A phenylalanine on a loop stood out at this site on the Bola-like protein from Malassezia, offering an aromatic surface beside strands of mixed polar and nonpolar residues. The binder was a nanobody of 119 residues. All structures were computed, and every change in binding reflects how a model judged the predicted interface, with nothing measured.

Target sequence: MRVPAILFRAPLVRAPARAFSTSMHVRTEAVTAEEKQGRIISILKAKFAPTDLQVEDISGGCGAFFAIMLTSHAFQGKSTIQAHRMVNKEIKDVIDDIHGLQLKTAAAPE

Starting nanobody: QVKLEESGGGLVQAGRSLRLSCAASEHTFSDYFMGWFRQAPGKERESVAVINPDGSSTSYADSVKGRFTISRDNAKKTLYLQMNSLKPEDTAVYYCAAVVFSGRPHWSWGQGTQVTVSS

The two are predicted to dock like this:
């Protein structure tokens, strides 16, 4: 079924608008997840100066589970366990509100 | 890369139960966040349930809380979705998924299994 868009008329259509506006005051149901994501990104950029950083909410917008990929020169000479501990230490306050984390770290070349 | 095969879908009357299974052929199955997603006709794919690698933490969409239960058996490399008190609005293709790091972290999907709930 196609939701006719621009032709939205009350009491019709197209709304889609219907789905969008059902939440009072919010167009976004992921505000908390976005806030957690932004904090993680800010901390990791400041602490590790990464050459690659990806932070994704994998819980469908709930902010309960995150997957993080982080490449940094700071991980040269570190084991996977050591690198993960370094990351967890820096984002500890944010991850107290997160129910799970999948983390991949890599040492940047040179 | 994890290969995922869903099974257990079918036609079922509202109020009944159905159990979906997902077999994985990856020897490191226990390292993955796993989940079930669904896509109803004309709608975007949505998260239904997510489970962490050892099964100790789960998350559910509000629409299925109290009715659906995600679980995993790491020894059998199998993910499950127990769906109780099914409603017509649960009709969708259900996808098994795992989080992978090939490129950006993202969900990698199985082929899907159809669940149709009749009134």
């Amino acid at each position: 079924m196609r939701v006719p868009a621009i032709l939205f008329r009350a009491p019709l259509v197209r709304a889609p608008a219907r789905a969008f506006s059902t939440s009072m005051h919010v167009r976004t149901e992921a505000v908390t997840a976005e806030e957690k994501q932004g904090r993680i990104i800010s901390i990791l950029k400041a602490k590790f100066a990464p050459t690659d950083l990806q932070v994704e909410d994998i819980s469908g917008g709930c902010g309960a589970f995150f997957a993080i990929m982080l490449t940094s020169h700071a991980f040269q000479g570190k084991s996977t366990i050591q690198a993960h501990r370094m990351v967890n230490k820096e984002i500890k306050d944010v991850i107290d509100d997160i129910h799970g984390l999948q983390l991949k770290t890599a040492a940047a070349p040179e | 890369q994890v290969k995922l095969e869903e099974s257990g879908g079918g036609l079922v009357q509202a109020g009944r139960s159905l159990r979906l299974s997902c077999a994985a052929s990856e020897h490191t199955f226990s390292d993955y966040f796993m989940g079930w997603f669904r896509q109803a006709p004309g709608k975007e794919r949505e998260s239904v349930a997510v489970i962490n690698p050892d099964g100790s933490s789960t998350s559910y969409a509000d629409s299925v809380k109290g009715r659906f239960t995600i679980s995993r058996d790491n020894a059998k490399k199998t993910l499950y979705l127990q769906m109780n008190s099914l409603k017509p609005e649960d009709t969708a293709v259900y996808y098994c998924a795992a989080v992978v790091f090939s490129g950006r972290p993202h969900w990698s999907w199985g082929q899907g299994t159809q669940v149709t709930v009749s009134s």

Numbering ran sequentially along each chain, without an antibody scheme. The loop phenylalanine was the target's F65, contacted by the binder's CDR1 and CDR2, while CDR3 lay across the target's I58 and the strands. Each candidate was built on and compared with the baseline, the best design so far.

The first candidate combined S to L at position 57 in CDR2 with F to T at position 101 and G to I at position 103 in CDR3. S57 had touched the target's F65 and hydrogen-bonded to its H99 backbone, F101 had covered the target's A67, M69, Q102 and K104, and G103 had grazed its M69. Computed binding went down, and the mutations were dropped. The model could not place the binder reliably, and no single mutation could be blamed.

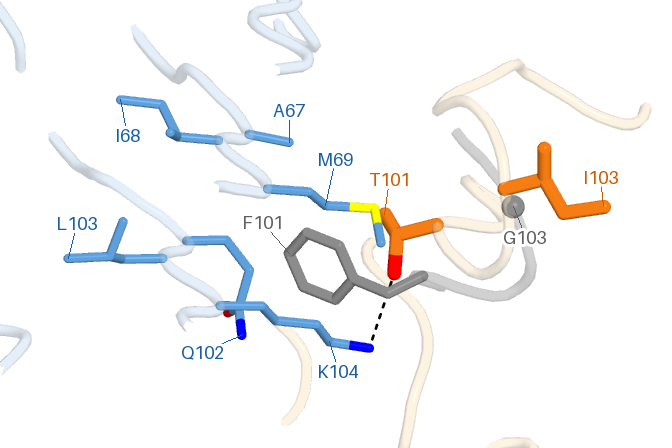
F to T at position 101 and G to I at position 103 near the target's A67, M69, Q102 and K104, with old side chains gray, new ones orange and target residues blue. Throughout, dashed lines are the polar contacts of just the one model drawn; the text goes by what most predictions agree on, which may be fewer bonds.

The next mutation was S to Y at position 59 in CDR2, where serine had rested against the target's F65. The modelled interface was about as good as before, and the baseline stayed. Tyrosine reached the target's F65 and H99, but the binder shifted and its S57 left F65, so gain and loss may have cancelled.

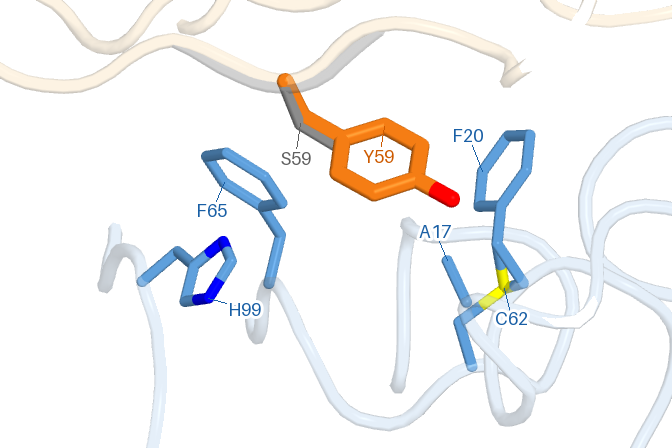
S to Y at position 59 near the target's F65 and H99, with the old binder overlaid on the new pose.

In CDR3, R to K at position 104 replaced an arginine that had touched the target's Q54 and formed a salt bridge with its E56. The predicted effect was neutral, so arginine remained. Lysine kept the salt bridge, lay against both residues and made a backbone hydrogen bond with Q54. Either positive side chain seemed to suit the glutamate.

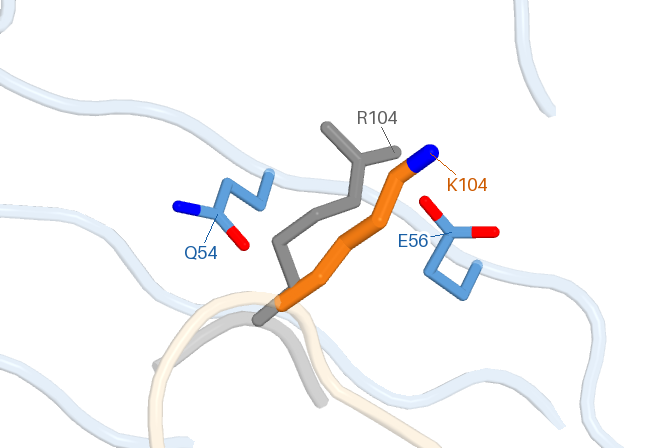
R to K at position 104 beside the target's Q54 and E56.

S to N at position 57 altered the serine that had met the target's F65 and H99 backbone. Computed binding held level, and the mutation was not kept. Asparagine, also small and polar, reproduced both the packing and the hydrogen bond.

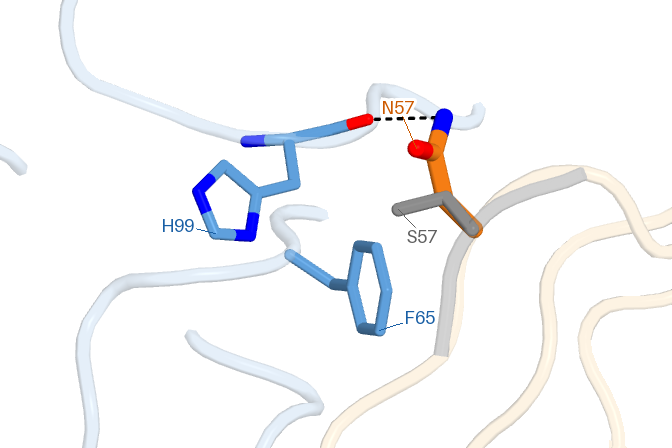
S to N at position 57 beside the target's F65 and H99.

Another candidate joined V to Y at position 50 in CDR2 with V to A at position 99 and F to Y at position 101 in CDR3. V50 had touched the target's F65, V99 its I58 and Q102 (with a backbone hydrogen bond to the latter), and F101 the strand surface around its M69. The modelled interface deteriorated, leaving the baseline in place. No dependable pose emerged, and the effects of the three mutations could not be separated.

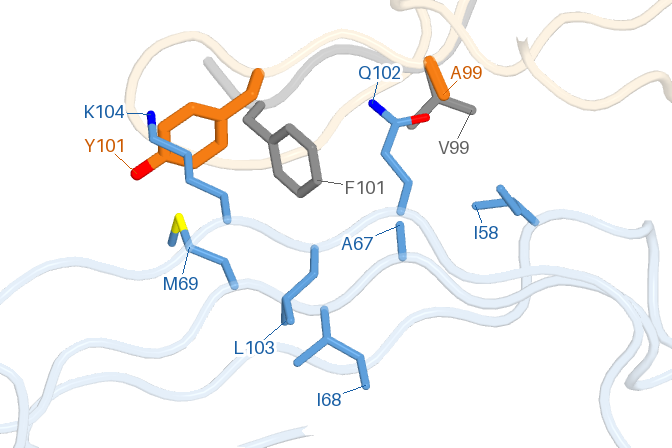
F to Y at position 101 and V to A at position 99, overlaid on the earlier pose near the target's I58, M69 and Q102.

The CDR3 tryptophan that had leaned on the target's I58 was mutated next, W to V at position 107. The predicted effect was negative, and tryptophan was retained. The binder's placement became uncertain. Valine may have been too short to cover the isoleucine or to support the loop as the broad indole ring had.

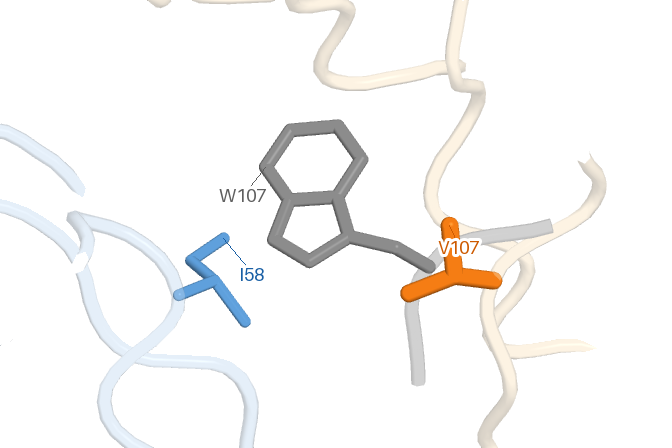
W to V at position 107, overlaid on the earlier pose by the target's I58.

F to E at position 33 changed a CDR1 residue that had nestled among the target's I58, F65, G100, L101 and Q102, with a backbone hydrogen bond to Q102. Computed binding went down, and the candidate was set aside. It had no trustworthy pose. A carboxylate is costly to bury and probably made a poor substitute for a ring on this largely nonpolar patch.

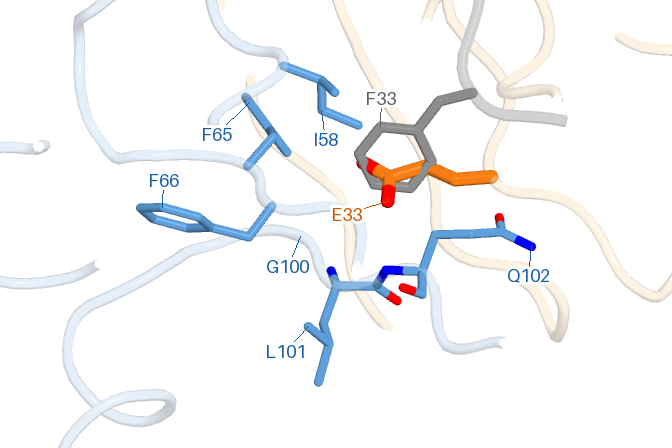
F to E at position 33 among the target's I58, F65, G100, L101 and Q102.

F to Y at position 101 was then tried alone, on the ring that had spanned the target's A67, M69, Q102 and K104. The modelled interface deteriorated, so phenylalanine stayed. The added hydroxyl was enough to leave the pose unresolved, perhaps for lack of room or of a polar partner. This mutation could also have accounted for the decline of the earlier combination containing it.

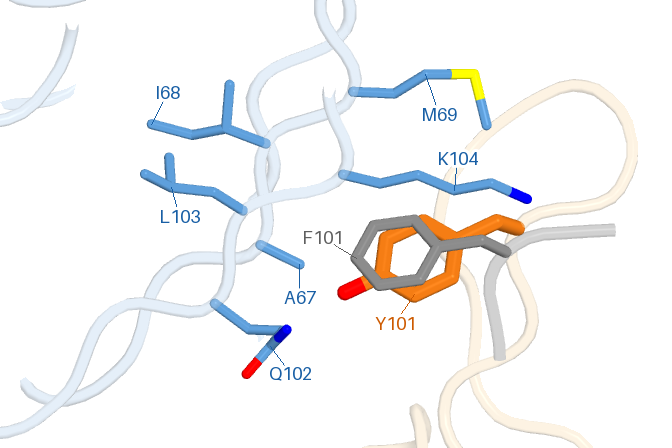
F to Y at position 101 near the target's A67, M69, Q102 and K104.

With V to Q at position 99, a polar side chain replaced the valine that had contacted the target's I58 and Q102. Computed binding was essentially unchanged, and the baseline stood. Glutamine touched only I58. The binder shifted, also losing the hydrogen bonds from its F33 to the target's Q102 and from its S57 to the target's H99, which suggested that these bonds were dispensable.

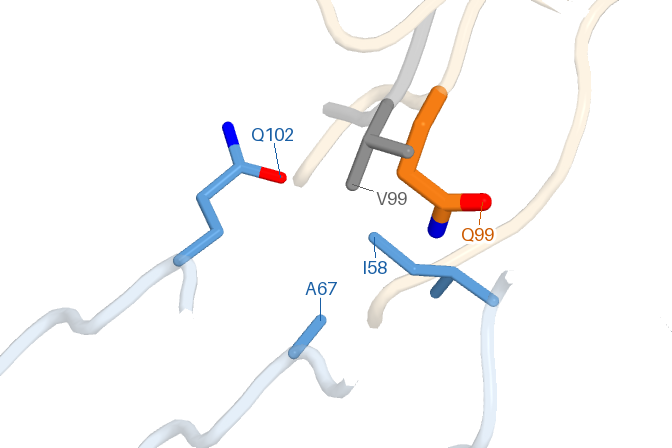
V to Q at position 99 near the target's I58, A67 and Q102.

The following candidate carried F to L at position 33, F to W at position 101 and P to V at position 105. F33 had occupied the patch by the target's I58 and F65, F101 had lain over its strands, and P105 in CDR3 had touched its Q54, E56, A67 and M69. The predicted effect was negative, and none was adopted. The model found no convincing arrangement. All three replacements were hydrophobic, hinting that shape mattered too, though the responsible mutation was unknown.

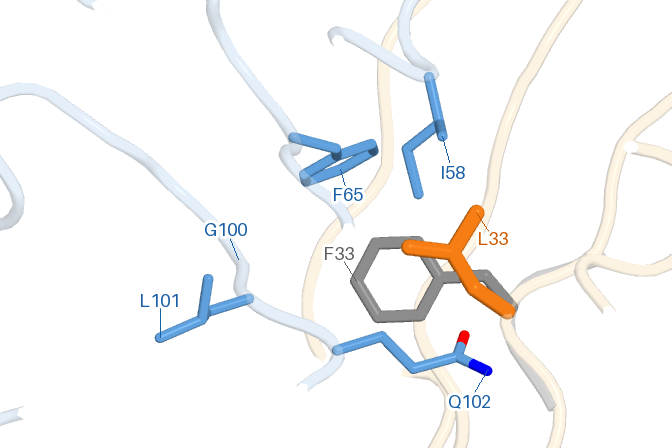
F to L at position 33, overlaid on the earlier pose among the target's I58, F65 and Q102.

T to P at position 58 concerned a CDR2 threonine that had only brushed the target's F65. Computed binding went down, and threonine was kept. The pose became unreliable, which so faint a contact did not explain. Proline removes a backbone NH and restricts the chain, so it may have distorted the segment facing F65.

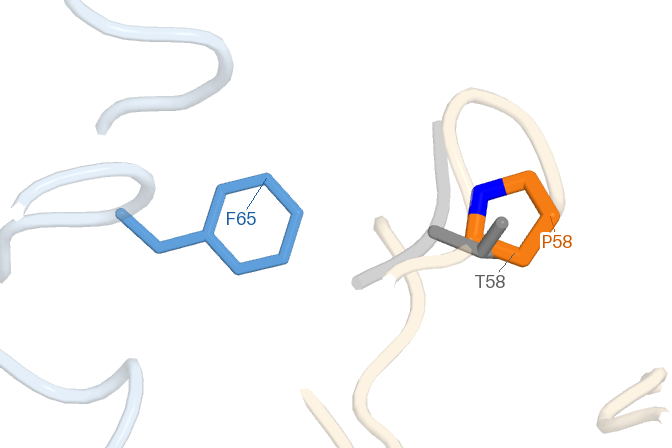
T to P at position 58, overlaid on the earlier pose by the target's F65.

W to M at position 107 returned to the tryptophan against the target's I58. The modelled interface deteriorated, and the baseline was unchanged. As with valine, no firm placement resulted. Since a longer, flexible hydrophobic chain did not suffice either, the size or flatness of the ring probably mattered.

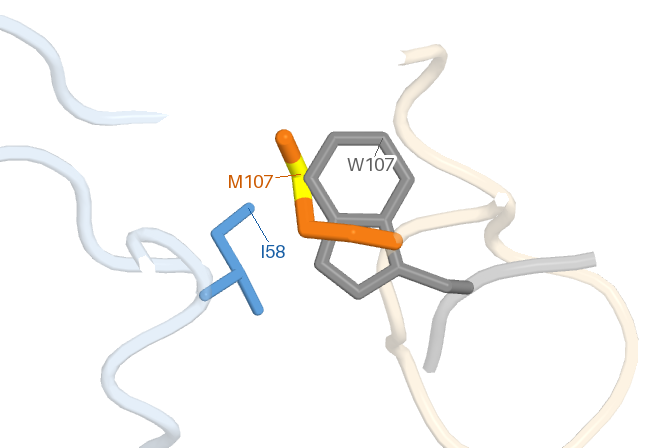
W to M at position 107 beside the target's I58.

S to T at position 57 added a methyl group to the serine that had touched the target's F65 and bonded to its H99 backbone. The predicted effect was negligible, and the mutation was not carried forward. In a shifted pose, threonine rested on H99 without the hydrogen bond or the F65 contact, again suggesting that the bond was optional.

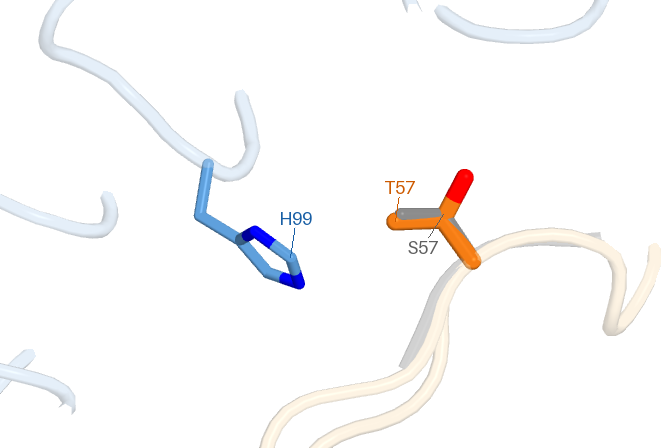
S to T at position 57 beside the target's H99, with the old binder overlaid on the new pose.

S to L at position 57 was then made alone, at the same contact with the target's F65 and H99. Computed binding went up sharply, and this candidate became the baseline. The pose shifted, leucine packed against the target's F65, D97 and H99, and the binder's N52 took over hydrogen bonding to the H99 backbone. A larger nonpolar side chain apparently filled the space between these loops better than serine, asparagine or threonine. The first candidate's decline therefore probably came from its CDR3 mutations.

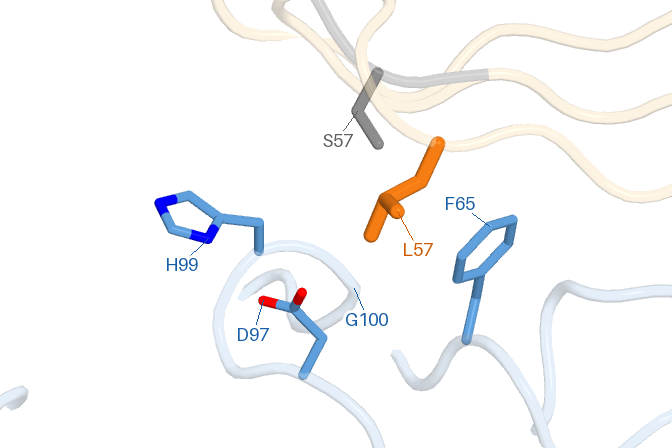
S to L at position 57 among the target's F65, D97, H99 and G100.

On this baseline, S to H at position 59 replaced the serine lying against the target's F65. The modelled interface deteriorated severely, and serine stayed. Histidine touched the target's A64 and F65, and hydrogen bonds appeared from the binder's D31 and R104 to the target's Q102 and Q54, respectively. However, N52 lost its bond to the target's H99, L57 left the target's D97, and F101 left the target's I68. Tyrosine had been tolerated here before leucine arrived, so disturbance of the new CDR2 fit seemed likelier than bulk alone.

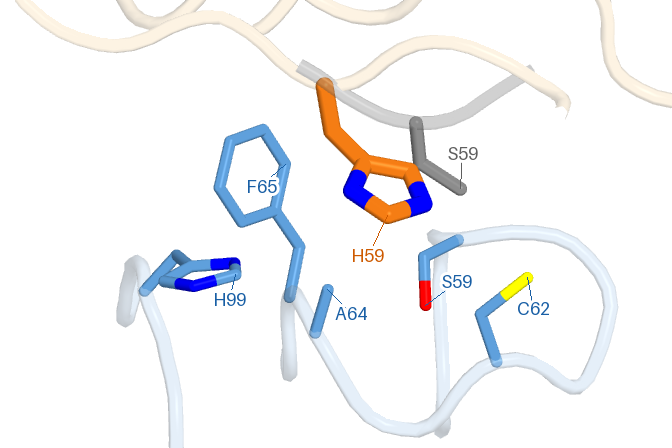
S to H at position 59 near the target's C62, A64 and F65.

D to R at position 31 in CDR1 was combined with T to F at position 58 and S to D at position 59. D31 had scarcely reached the target's Q102, T58 had skimmed its F65, and the binder's S59 had packed against that ring. The predicted effect was strongly negative, and the baseline held. No credible pose remained. A negative charge beside F65 was one possible cause, but no mutation was isolated.

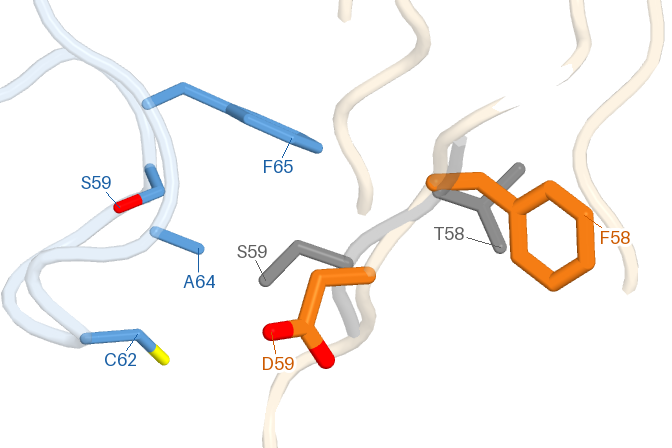
S to D at position 59 and T to F at position 58, overlaid on the earlier pose near the target's A64 and F65.

Y to L at position 32 in CDR1 came together with G to R at position 103 and P to F at position 105. Y32 and G103 had made only glancing contact with the target's Q102 and M69, respectively, while P105 had sat on its Q54, E56 and A67. The modelled interface improved greatly, and all three entered the baseline. L32 had no consistent target contact and R103 only grazed M69, but F105 spread over the target's A67, I68, M69, Q102 and K104 and made a backbone hydrogen bond with its Q54. As the binder shifted, F33 lost its bond to the target's Q102, V99 left that residue, and F101 left the target's A67. The new ring's coverage of the strands was a plausible explanation, although the gain belonged to the set.

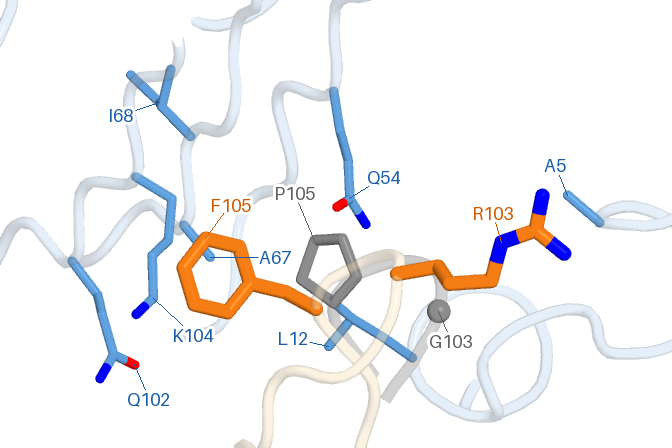
P to F at position 105 and G to R at position 103 near the target's Q54, A67, I68, Q102 and K104, with the old binder overlaid on the new pose.

F to G at position 105 removed the ring lying across the target's strands around A67 and M69. Computed binding went down steeply, and phenylalanine was retained. The model could no longer settle on a pose. Lost packing and a more flexible loop could both have contributed. This supported a role for F105, without showing that it alone had produced the preceding gain.

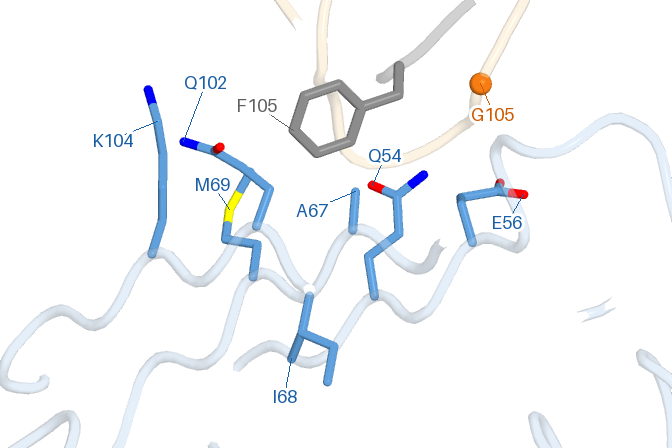
F to G at position 105 near the target's Q54, A67, M69, Q102 and K104.

The best design overall carried Y to L at position 32, S to L at position 57, G to R at position 103 and P to F at position 105. Its predicted interface was confident and far better than the starting one, and it included a salt bridge from the framework's D62 to the target's R27.

Final nanobody: QVKLEESGGGLVQAGRSLRLSCAASEHTFSDLFMGWFRQAPGKERESVAVINPDGSLTSYADSVKGRFTISRDNAKKTLYLQMNSLKPEDTAVYYCAAVVFSRRFHWSWGQGTQVTVSS

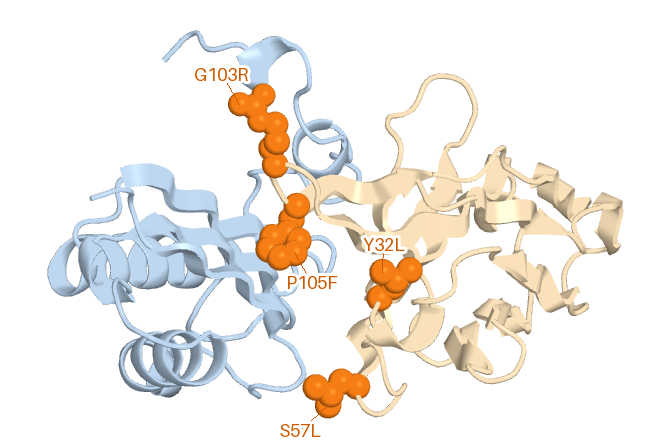
The final complex, with the target pale blue, the binder pale orange and side chains that differ from the start as orange spheres.

The predictions favored a binder that covered both the target's F65 loop and the neighbouring strands with well-fitted nonpolar side chains. Around the target's F65, they favored phenylalanine at binder position 33, leucine at 57 reaching the target's D97 and H99, and serine at 59, with V50 packing alongside and N52 bonding to the H99 backbone. Over the target's I58 they favored tryptophan at binder position 107, and on the strands around its M69 and K104, phenylalanines at 101 and 105. Binder position 99 had accepted valine or glutamine, and 104 arginine or lysine, though both were tested only on the starting design.

The mutations to avoid, by the same predictions, were glutamate at binder position 33, proline at 58, histidine at 59 alongside L57, tyrosine at 101, glycine at 105, and valine or methionine at 107. Overall, the modelled interface appeared to depend more on the shape of its packing side chains than on any one hydrogen bond.